Side-chain swaps in a nanobody against an Enterobacteriaceae prophage protein

The helical site on this Enterobacteriaceae prophage protein posed a mixed chemical problem. Acidic side chains, which are costly to take out of water, lay among leucine, isoleucine, cysteine and aromatic residues, and a binder had to accommodate both kinds.

Target sequence: MHNKTTPNAAAAALTTLMHALIDIECTAELAQGEEQKDRTQFALECIRYIATRSLNDAKNILVADCENGGGYA

Starting nanobody (VHH) sequence: EVQLVESGGGLVQPGGSLRLSCAASGFTFSLSVFSWVRQAPGKGLEWIGVIFLTGGAMYNPSLKSLVTISRDNSKNTLYLQMNSLRAEDTATYYCARVRRGRGPRENGPFDIWGQGTTVTVSS

Folding the sequences together gives this model.
């Protein structure tokens, strides 16, 4: 089984994950409010959504690149 | 020179719809997270929702059926669509950028605010 990631696919996957970390950082800022249980639950829901989506998107970029063989030229 | 400028407010009849705009300048819009917040006359701030870089929005549950937040990164513009408006939706509506990084906790989660646009729902 051969897996090879091109620099372009790696950069795209990294960008996807960097955007997710920005969204998570901002979610933590929005959750700063100590009195309401609903803010914490909302933030956890957001973090789960962001992480799940972004990990899947990065994985799909990397899998598609490996299936294309990374190119020889 | 960092700015958020809301527009599109005005007088609207009950049951009507309105789309507000928020134009951004002086920073990288596409790497920023934004919220809409409103303040009815004589009331406190009410958070409406947030829009993320990864393509989602999350809303205050009590407003979720009435509002949609969207963004157009090519125009550096944030939108709030409001439907089925009622008198209780009369407020000044603000867009705000969510702070990134560690700052003073006393200042809340937003580091840039617009000046607001006023929506009046009246028959």
């Amino acid at each position: 089984m051969h897996n090879k990631t091109t620099p372009n696919a790696a950069a795209a996957a990294l960008t996807t994950l960097m955007h997710a970390l920005i969204d998570i950082e901002c979610t933590a800022e929005l959750a700063q409010g100590e009195e309401q249980k609903d803010r914490t639950q909302f933030a956890l829901e957001c973090i789960r959504y962001i992480a799940t989506r972004s990990l899947n998107d990065a994985k799909n970029i990397l899998v598609a690149d490996c299936e294309n063989g990374g190119g020889y030229a | 020179e960092v700015q958020l400028v809301e527009s599109g407010g005005g007088l609207v009849q009950p049951g009507g719809s309105l789309r507000l705009s928020c134009a951004a300048s002086g920073f990288t819009f596409s790497l920023s997270v934004f919220s809409w917040v409103r303040q009815a006359p004589g009331k406190g701030l009410e958070w409406i929702g947030v829009i993320f870089l990864t393509g989602g929005a999350m809303y205050n549950p009590s407003l979720k059926s009435l509002v949609t937040i969207s963004r157009d990164n090519s125009k550096n513009t944030l939108y709030l669509q409001m439907n089925s408006l009622r008198a209780e939706d009369t407020a000044t509506y603000y867009c705000a950028r969510v702070r990134r990084g560690r700052g003073p906790r006393e200042n809340g989660p937003f580091d840039i605010w617009g000046q607001g646009t006023t929506v009046t729902v009246s028959s």

Numbering runs sequentially along each chain and follows no antibody scheme. Every structure and outcome here is a computed prediction, with nothing measured at the bench.

At the start, the binder's CDR2 covered target residues around His19, Asp23 and Cys46, while CDR3 lay over Glu25, Cys26, Glu29 and Leu30. Each candidate was made from the best design so far and compared with it. All swaps were in the binder.

1. P109G was predicted to make the binder bind worse. Pro109 in CDR3 had rested against target Glu29 and Leu30, whereas glycine only grazed Glu29, and binder Phe52 lost contact with target Cys46. The proline ring probably supplied both nonpolar surface and loop stiffness, so it stayed.

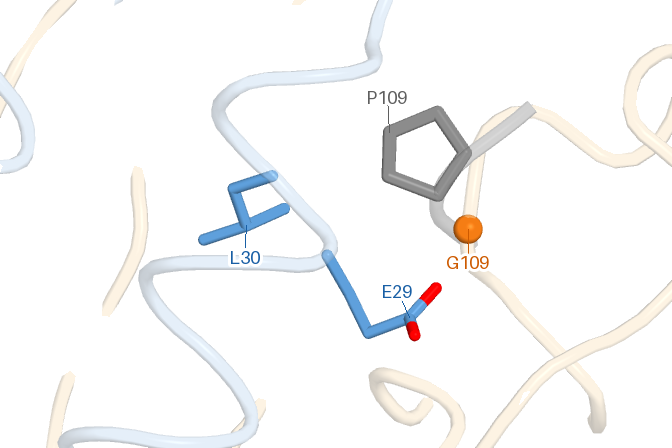
P109G beside target Glu29 and Leu30, with the old side chain in gray, the new one in orange and target residues in blue. In every panel, a dashed line is a polar contact in that particular model; the text follows the consensus of the predictions, so the two can differ.

2. With T54K, R99Y and G101M, the modelled complex was likely looser, and none was kept. In CDR2, Thr54 had touched target His19 and Ala20 and hydrogen-bonded to Asp23; lysine paired with Asp57 instead. In CDR3, Tyr99 replaced a salt bridge to target Glu29 with simple packing, and Met101 lacked glycine's backbone hydrogen bond to Glu25. Binder Arg100 also lost its Glu25 salt bridge. These losses may have outweighed the new charge pair, but no single swap could be blamed.

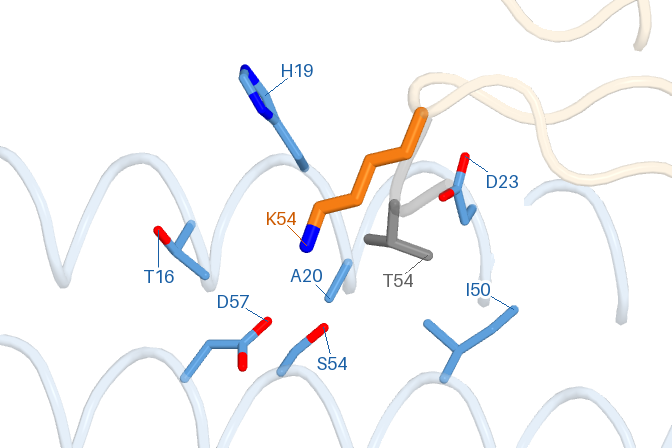
T54K with target residues including His19, Ala20, Asp23 and Asp57.

3. As I read the prediction, V98E was a large loss for binding. Val98 in CDR3 had sat against target Cys26 and Leu30, and with glutamate the binder could not be placed reliably. A carboxylate would presumably be costly to bury on that nonpolar patch, especially near target Glu29. Valine stayed.

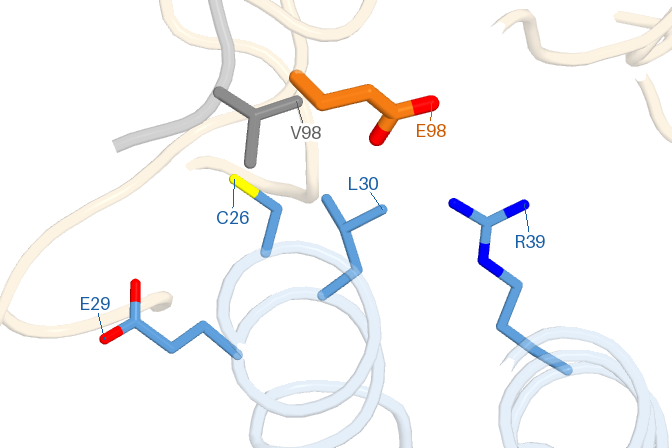
V98E with target Cys26, Glu29, Leu30 and Arg39.

4. L53K was computed to be a strongly affinity-reducing change and was dropped. Leu53 in CDR2 had lain against target His19, Ile22 and Asp23, with its backbone hydrogen-bonded to Asp23. The lysine variant had no dependable binding arrangement. Despite the nearby acid, this spot apparently suited a branched hydrocarbon better than a positive charge.

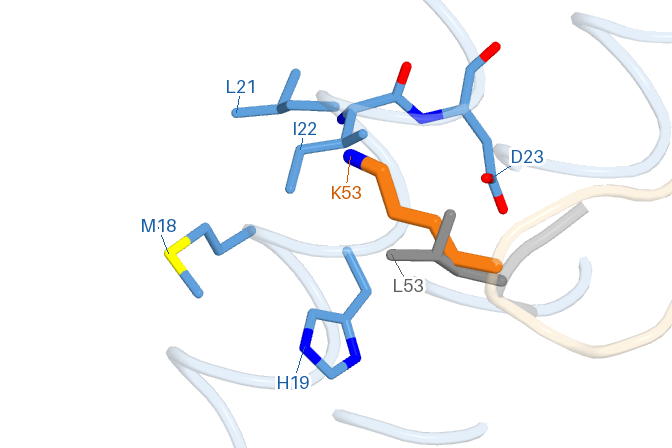
The L53K variant laid onto the earlier design's pose, near target His19, Ile22 and Asp23.

5. The modelling suggested that P109L greatly loosened binding. Proline's fit against target Glu29 and Leu30 gave way to an uncertain placement of the binder. Since both glycine and a larger hydrophobic residue fared worse, the ring's shape and backbone restraint probably mattered more than greasiness alone. Pro109 remained.

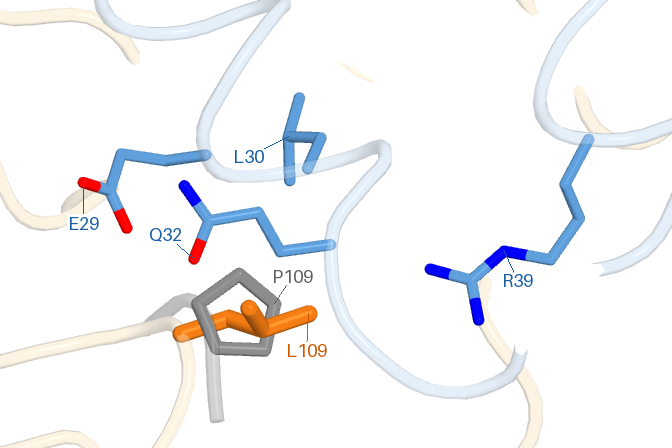
P109L with target Glu29, Leu30, Gln32 and Arg39.

6. With T54N, M58W and V98D, predicted affinity was seemingly much lower, and the set was discarded. Thr54 had bonded to target Asp23, Met58 in CDR2 had touched target Phe42 and Cys46, and Val98 had covered target Cys26 and Leu30. No trustworthy complex emerged afterward. An acid at position 98 was a plausible culprit given V98E, though the other swaps could have contributed.

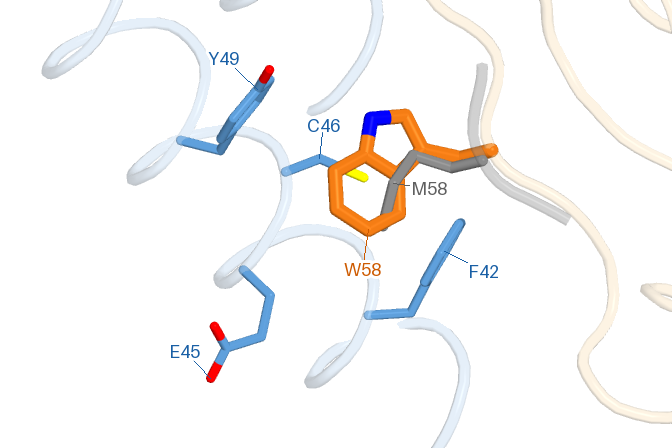
M58W with target Phe42, Glu45, Cys46 and Tyr49.

7. R100T was predicted to make the nanobody bind worse. Arg100 in CDR3 had stretched along target Ile22 and Cys26 and formed a salt bridge with Glu25. Short, neutral threonine merely leaned on Glu25. New contacts from binder Val33 to target Asp23 and binder Val98 to target Glu29 apparently did not compensate, and arginine stayed.

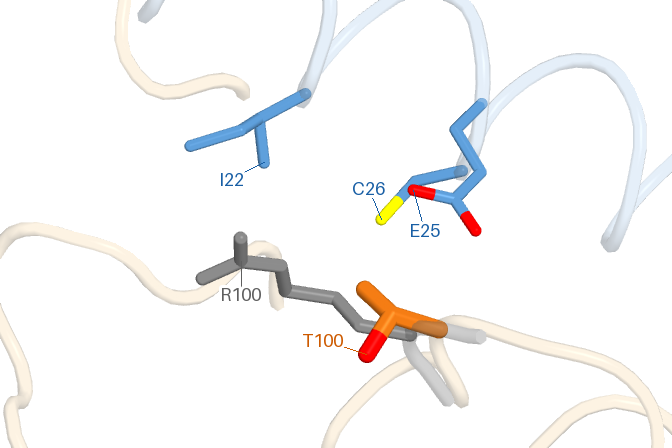
R100T with target Ile22, Glu25 and Cys26.

8. The modelled complex bearing L53N was likely looser than that of the best design so far. Asparagine kept the backbone bond to target Asp23 and added hydrogen bonds to His19 and Asp23, but gave up leucine's contact with Ile22. Such bonds must compete with water, so they may have been worth less than the lost hydrophobic contact. Leu53 was retained.

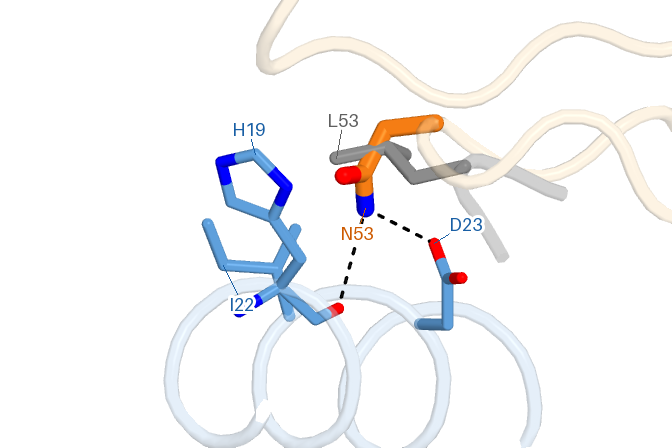
L53N with target His19, Ile22 and Asp23.

9. The way I saw it, R105H was a non-event for predicted binding. Arg105 in CDR3 had only brushed target Gln32, while histidine settled against it and made a hydrogen bond. The added contact brought no clear benefit, and the swap was not carried forward.

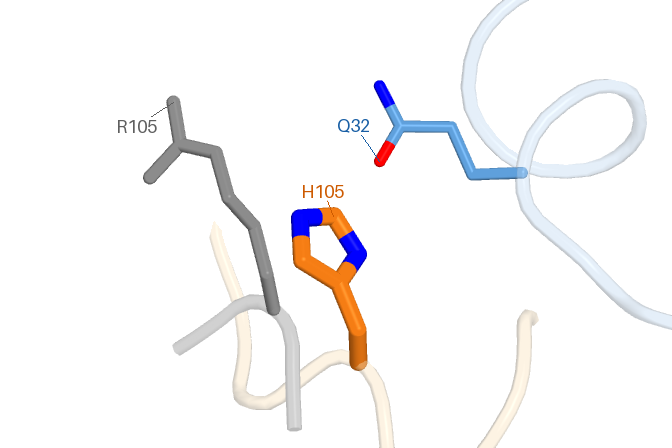
R105H beside target Gln32.

10. T54L was computed to be an affinity-enhancing change. Leucine gave up threonine's contact with target His19 and its side-chain hydrogen bond to Asp23, but kept the backbone bond and the Ala20 contact. It also reached target Ile50 and made a backbone hydrogen bond to Arg53. Covering nonpolar Ile50 plausibly helped outweigh the losses, which included binder Arg99's salt bridge to target Glu29. This became the best design so far.

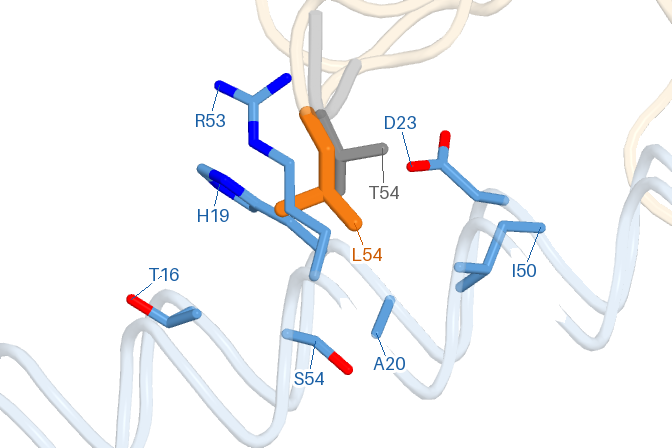
T54L with target residues including Ala20, Asp23, Ile50 and Arg53.

11. The modelled complex suggested that L31Y, R99M and R105G together loosened binding, so none was kept. Tyr31 in CDR1, like leucine, hardly reached target His19 and Ile22, while Met99 made closer contact with target Glu29. In the best design so far, Arg105 had engaged target Glu29 and Gln32 through a salt bridge and hydrogen bonds; glycine made no lasting contact. That loss may have mattered, although binder Arg102 picked up a Glu29 salt bridge and the swaps were not separated.

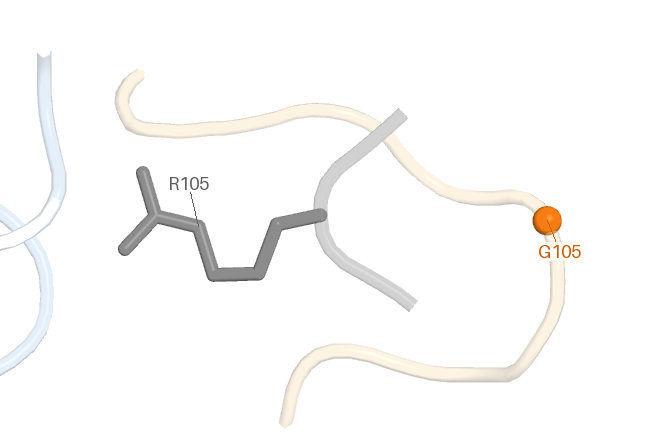
R105G, with the old binder laid onto the new pose and no target residue close enough to draw.

12. With F52L, V98I and R105Y, computed affinity was seemingly lower. Phe52 in CDR2 had spanned target Asp23, Cys46, Tyr49 and Ile50, but leucine reached only Asp23 and Ile50. Ile98 kept valine's contacts and added target Glu29, while Tyr105 lost arginine's hold on Glu29 and Gln32. Reduced aromatic coverage and lost polar contacts were both possible causes. The set was dropped.

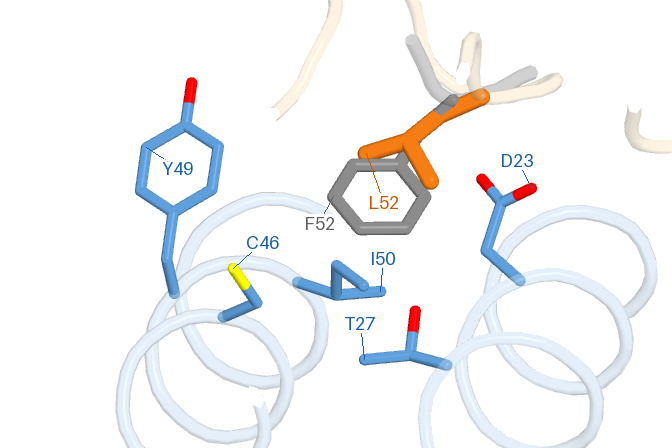
F52L with target Asp23, Thr27, Cys46, Tyr49 and Ile50.

13. F110Y was predicted to make the nanobody bind better. The ring at this CDR3 position still lay against target Leu30, and the new hydroxyl hydrogen-bonded to target Glu35. The gain probably came from adding a polar partner without sacrificing the existing packing. Tyr110 joined Leu54 in the best design so far.

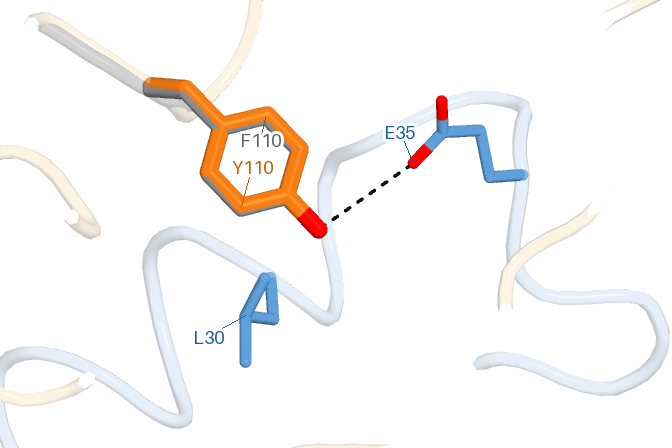
F110Y with target Leu30 and Glu35.

14. The modelled complex bearing R100V was likely far looser. Arginine had contacted target Ile22, Glu25 and Cys26 and paired its charge with Glu25, whereas valine only skimmed Glu25 and Cys26. Binder Arg99 regained its salt bridge to target Glu29, but that did not rescue the candidate. As with threonine, the likely problem was too little reach and no positive charge, so Arg100 stayed.

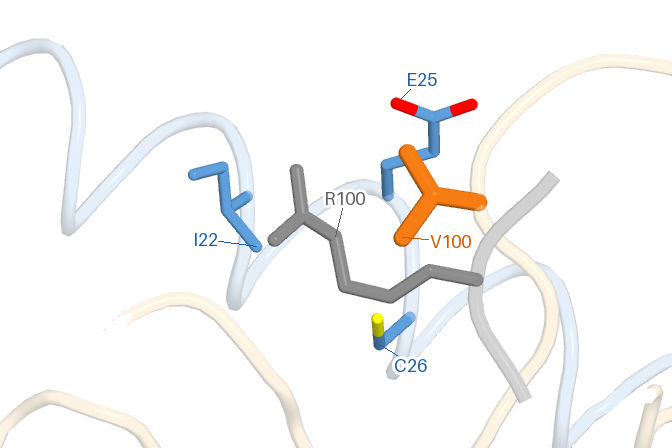
R100V with target Ile22, Glu25 and Cys26.

15. To my eye, V98W was a large predicted loss for binding. Tryptophan kept valine's contacts with target Cys26 and Leu30 and added Thr27. However, binder Trp47, Val50 and Gly56 lost their respective interactions with target Gln36, Leu30 and Tyr49. The bulky indole may have wedged the surfaces apart, and it was not kept.

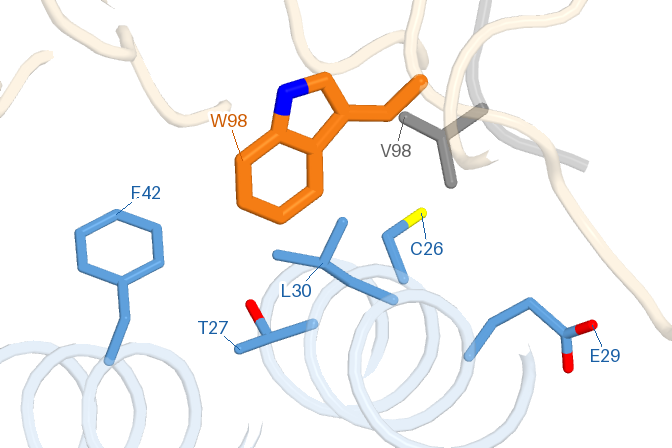
V98W with target Cys26, Thr27, Glu29, Leu30 and Phe42.

16. G101Y was computed to be an affinity-neutral change. Gly101 had by then made only glancing contact with target Glu25 and Glu29, while tyrosine rested on Glu25 and formed a backbone hydrogen bond to it. Meanwhile, binder Arg100 lost target Cys26 and binder Arg105 lost its Glu29 salt bridge. Gains and losses may have cancelled, and glycine stayed.

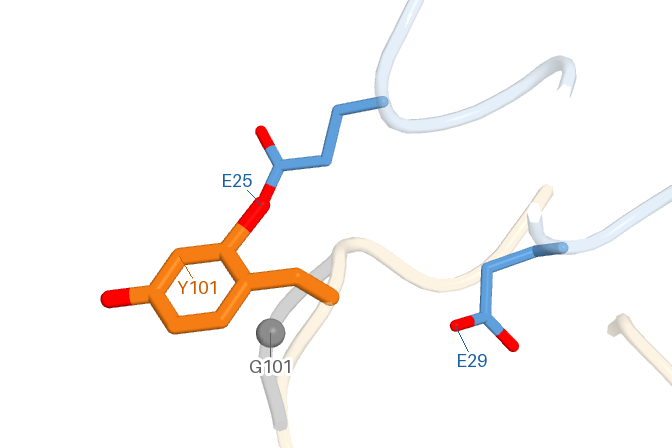
G101Y with target Glu25 and Glu29.

17. The modelling suggested that L31S, G55W and R105H together greatly loosened binding. Ser31 remained peripheral, and His105 lost arginine's salt bridge to target Glu29. Gly55 in CDR2 had scarcely met the target, whereas tryptophan lay against target Cys46, Tyr49 and Ile50, with a backbone bond to Asp23. Binder Phe52 lost Cys46, however, and framework Trp47 lost target Gln36 and Phe42. The new ring may have displaced existing packing, though its effect was not isolated. None was kept.

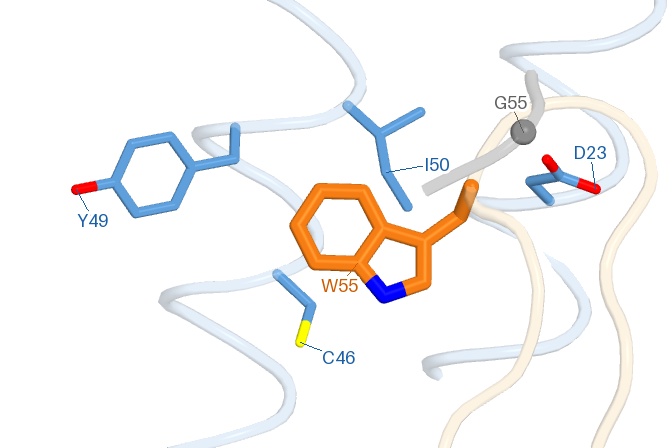
G55W with target Asp23, Cys46, Tyr49 and Ile50.

18. With G56W, M58Y and R105A, predicted affinity was seemingly higher. In CDR2, Trp56 traded glycine's backbone hydrogen bond to target Tyr49 for packing against Cys46 and Tyr49. Met58 had touched those same target residues; tyrosine instead covered Phe42, Glu45 and Cys46 and hydrogen-bonded to Glu45. Ala105 gave up the salt bridge to target Glu29. Broader aromatic coverage plausibly outweighed that loss, but the credit belonged to the set, which was carried forward whole.

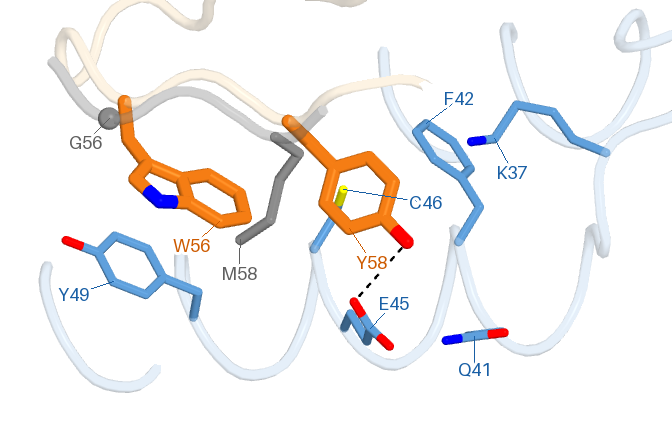
M58Y and G56W with target residues including Phe42, Glu45, Cys46 and Tyr49.

The best design overall came from candidate 18 and carried T54L, G56W, M58Y, R105A and F110Y. It was predicted to bind far better than the start, with a confidently modelled interface.

Final sequence: EVQLVESGGGLVQPGGSLRLSCAASGFTFSLSVFSWVRQAPGKGLEWIGVIFLLGWAYYNPSLKSLVTISRDNSKNTLYLQMNSLRAEDTATYYCARVRRGRGPAENGPYDIWGQGTTVTVSS

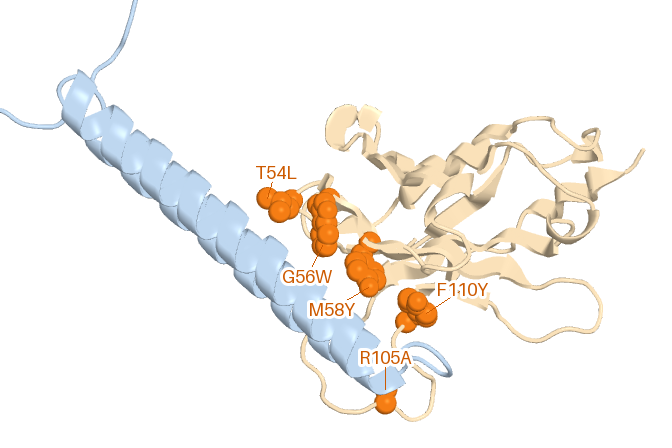
The whole final complex, with the target in pale blue, the binder in pale orange and side chains that differ from the start as orange spheres.

For this target, the predictions favored a hydrophobic, aromatic CDR2. Binder Phe52 covered target Asp23, Cys46 and Ile50, while binder Leu53 and Leu54 supplied nonpolar side chains and satisfied Asp23 through their backbones. Binder Trp56 and Tyr58, favored as a set with Ala105, covered the target's Phe42 to Tyr49 stretch.

In CDR3, they favored compact, nonpolar Val98 and rigid Pro109 against target Leu30, with Tyr110 alongside, although its hydrogen bond to target Glu35 was not evident in the final model. Position 100 did best with long, positive arginine reaching target Glu25. Positions 101 and 105 appeared more tolerant.

The predictions argued against an acid or a very bulky ring at binder position 98, polar or charged replacements at 53, short neutral side chains at 100, and replacing Pro109. Extra hydrogen bonds or bulk were no guarantee of tighter predicted binding, particularly when they cost existing nonpolar contacts.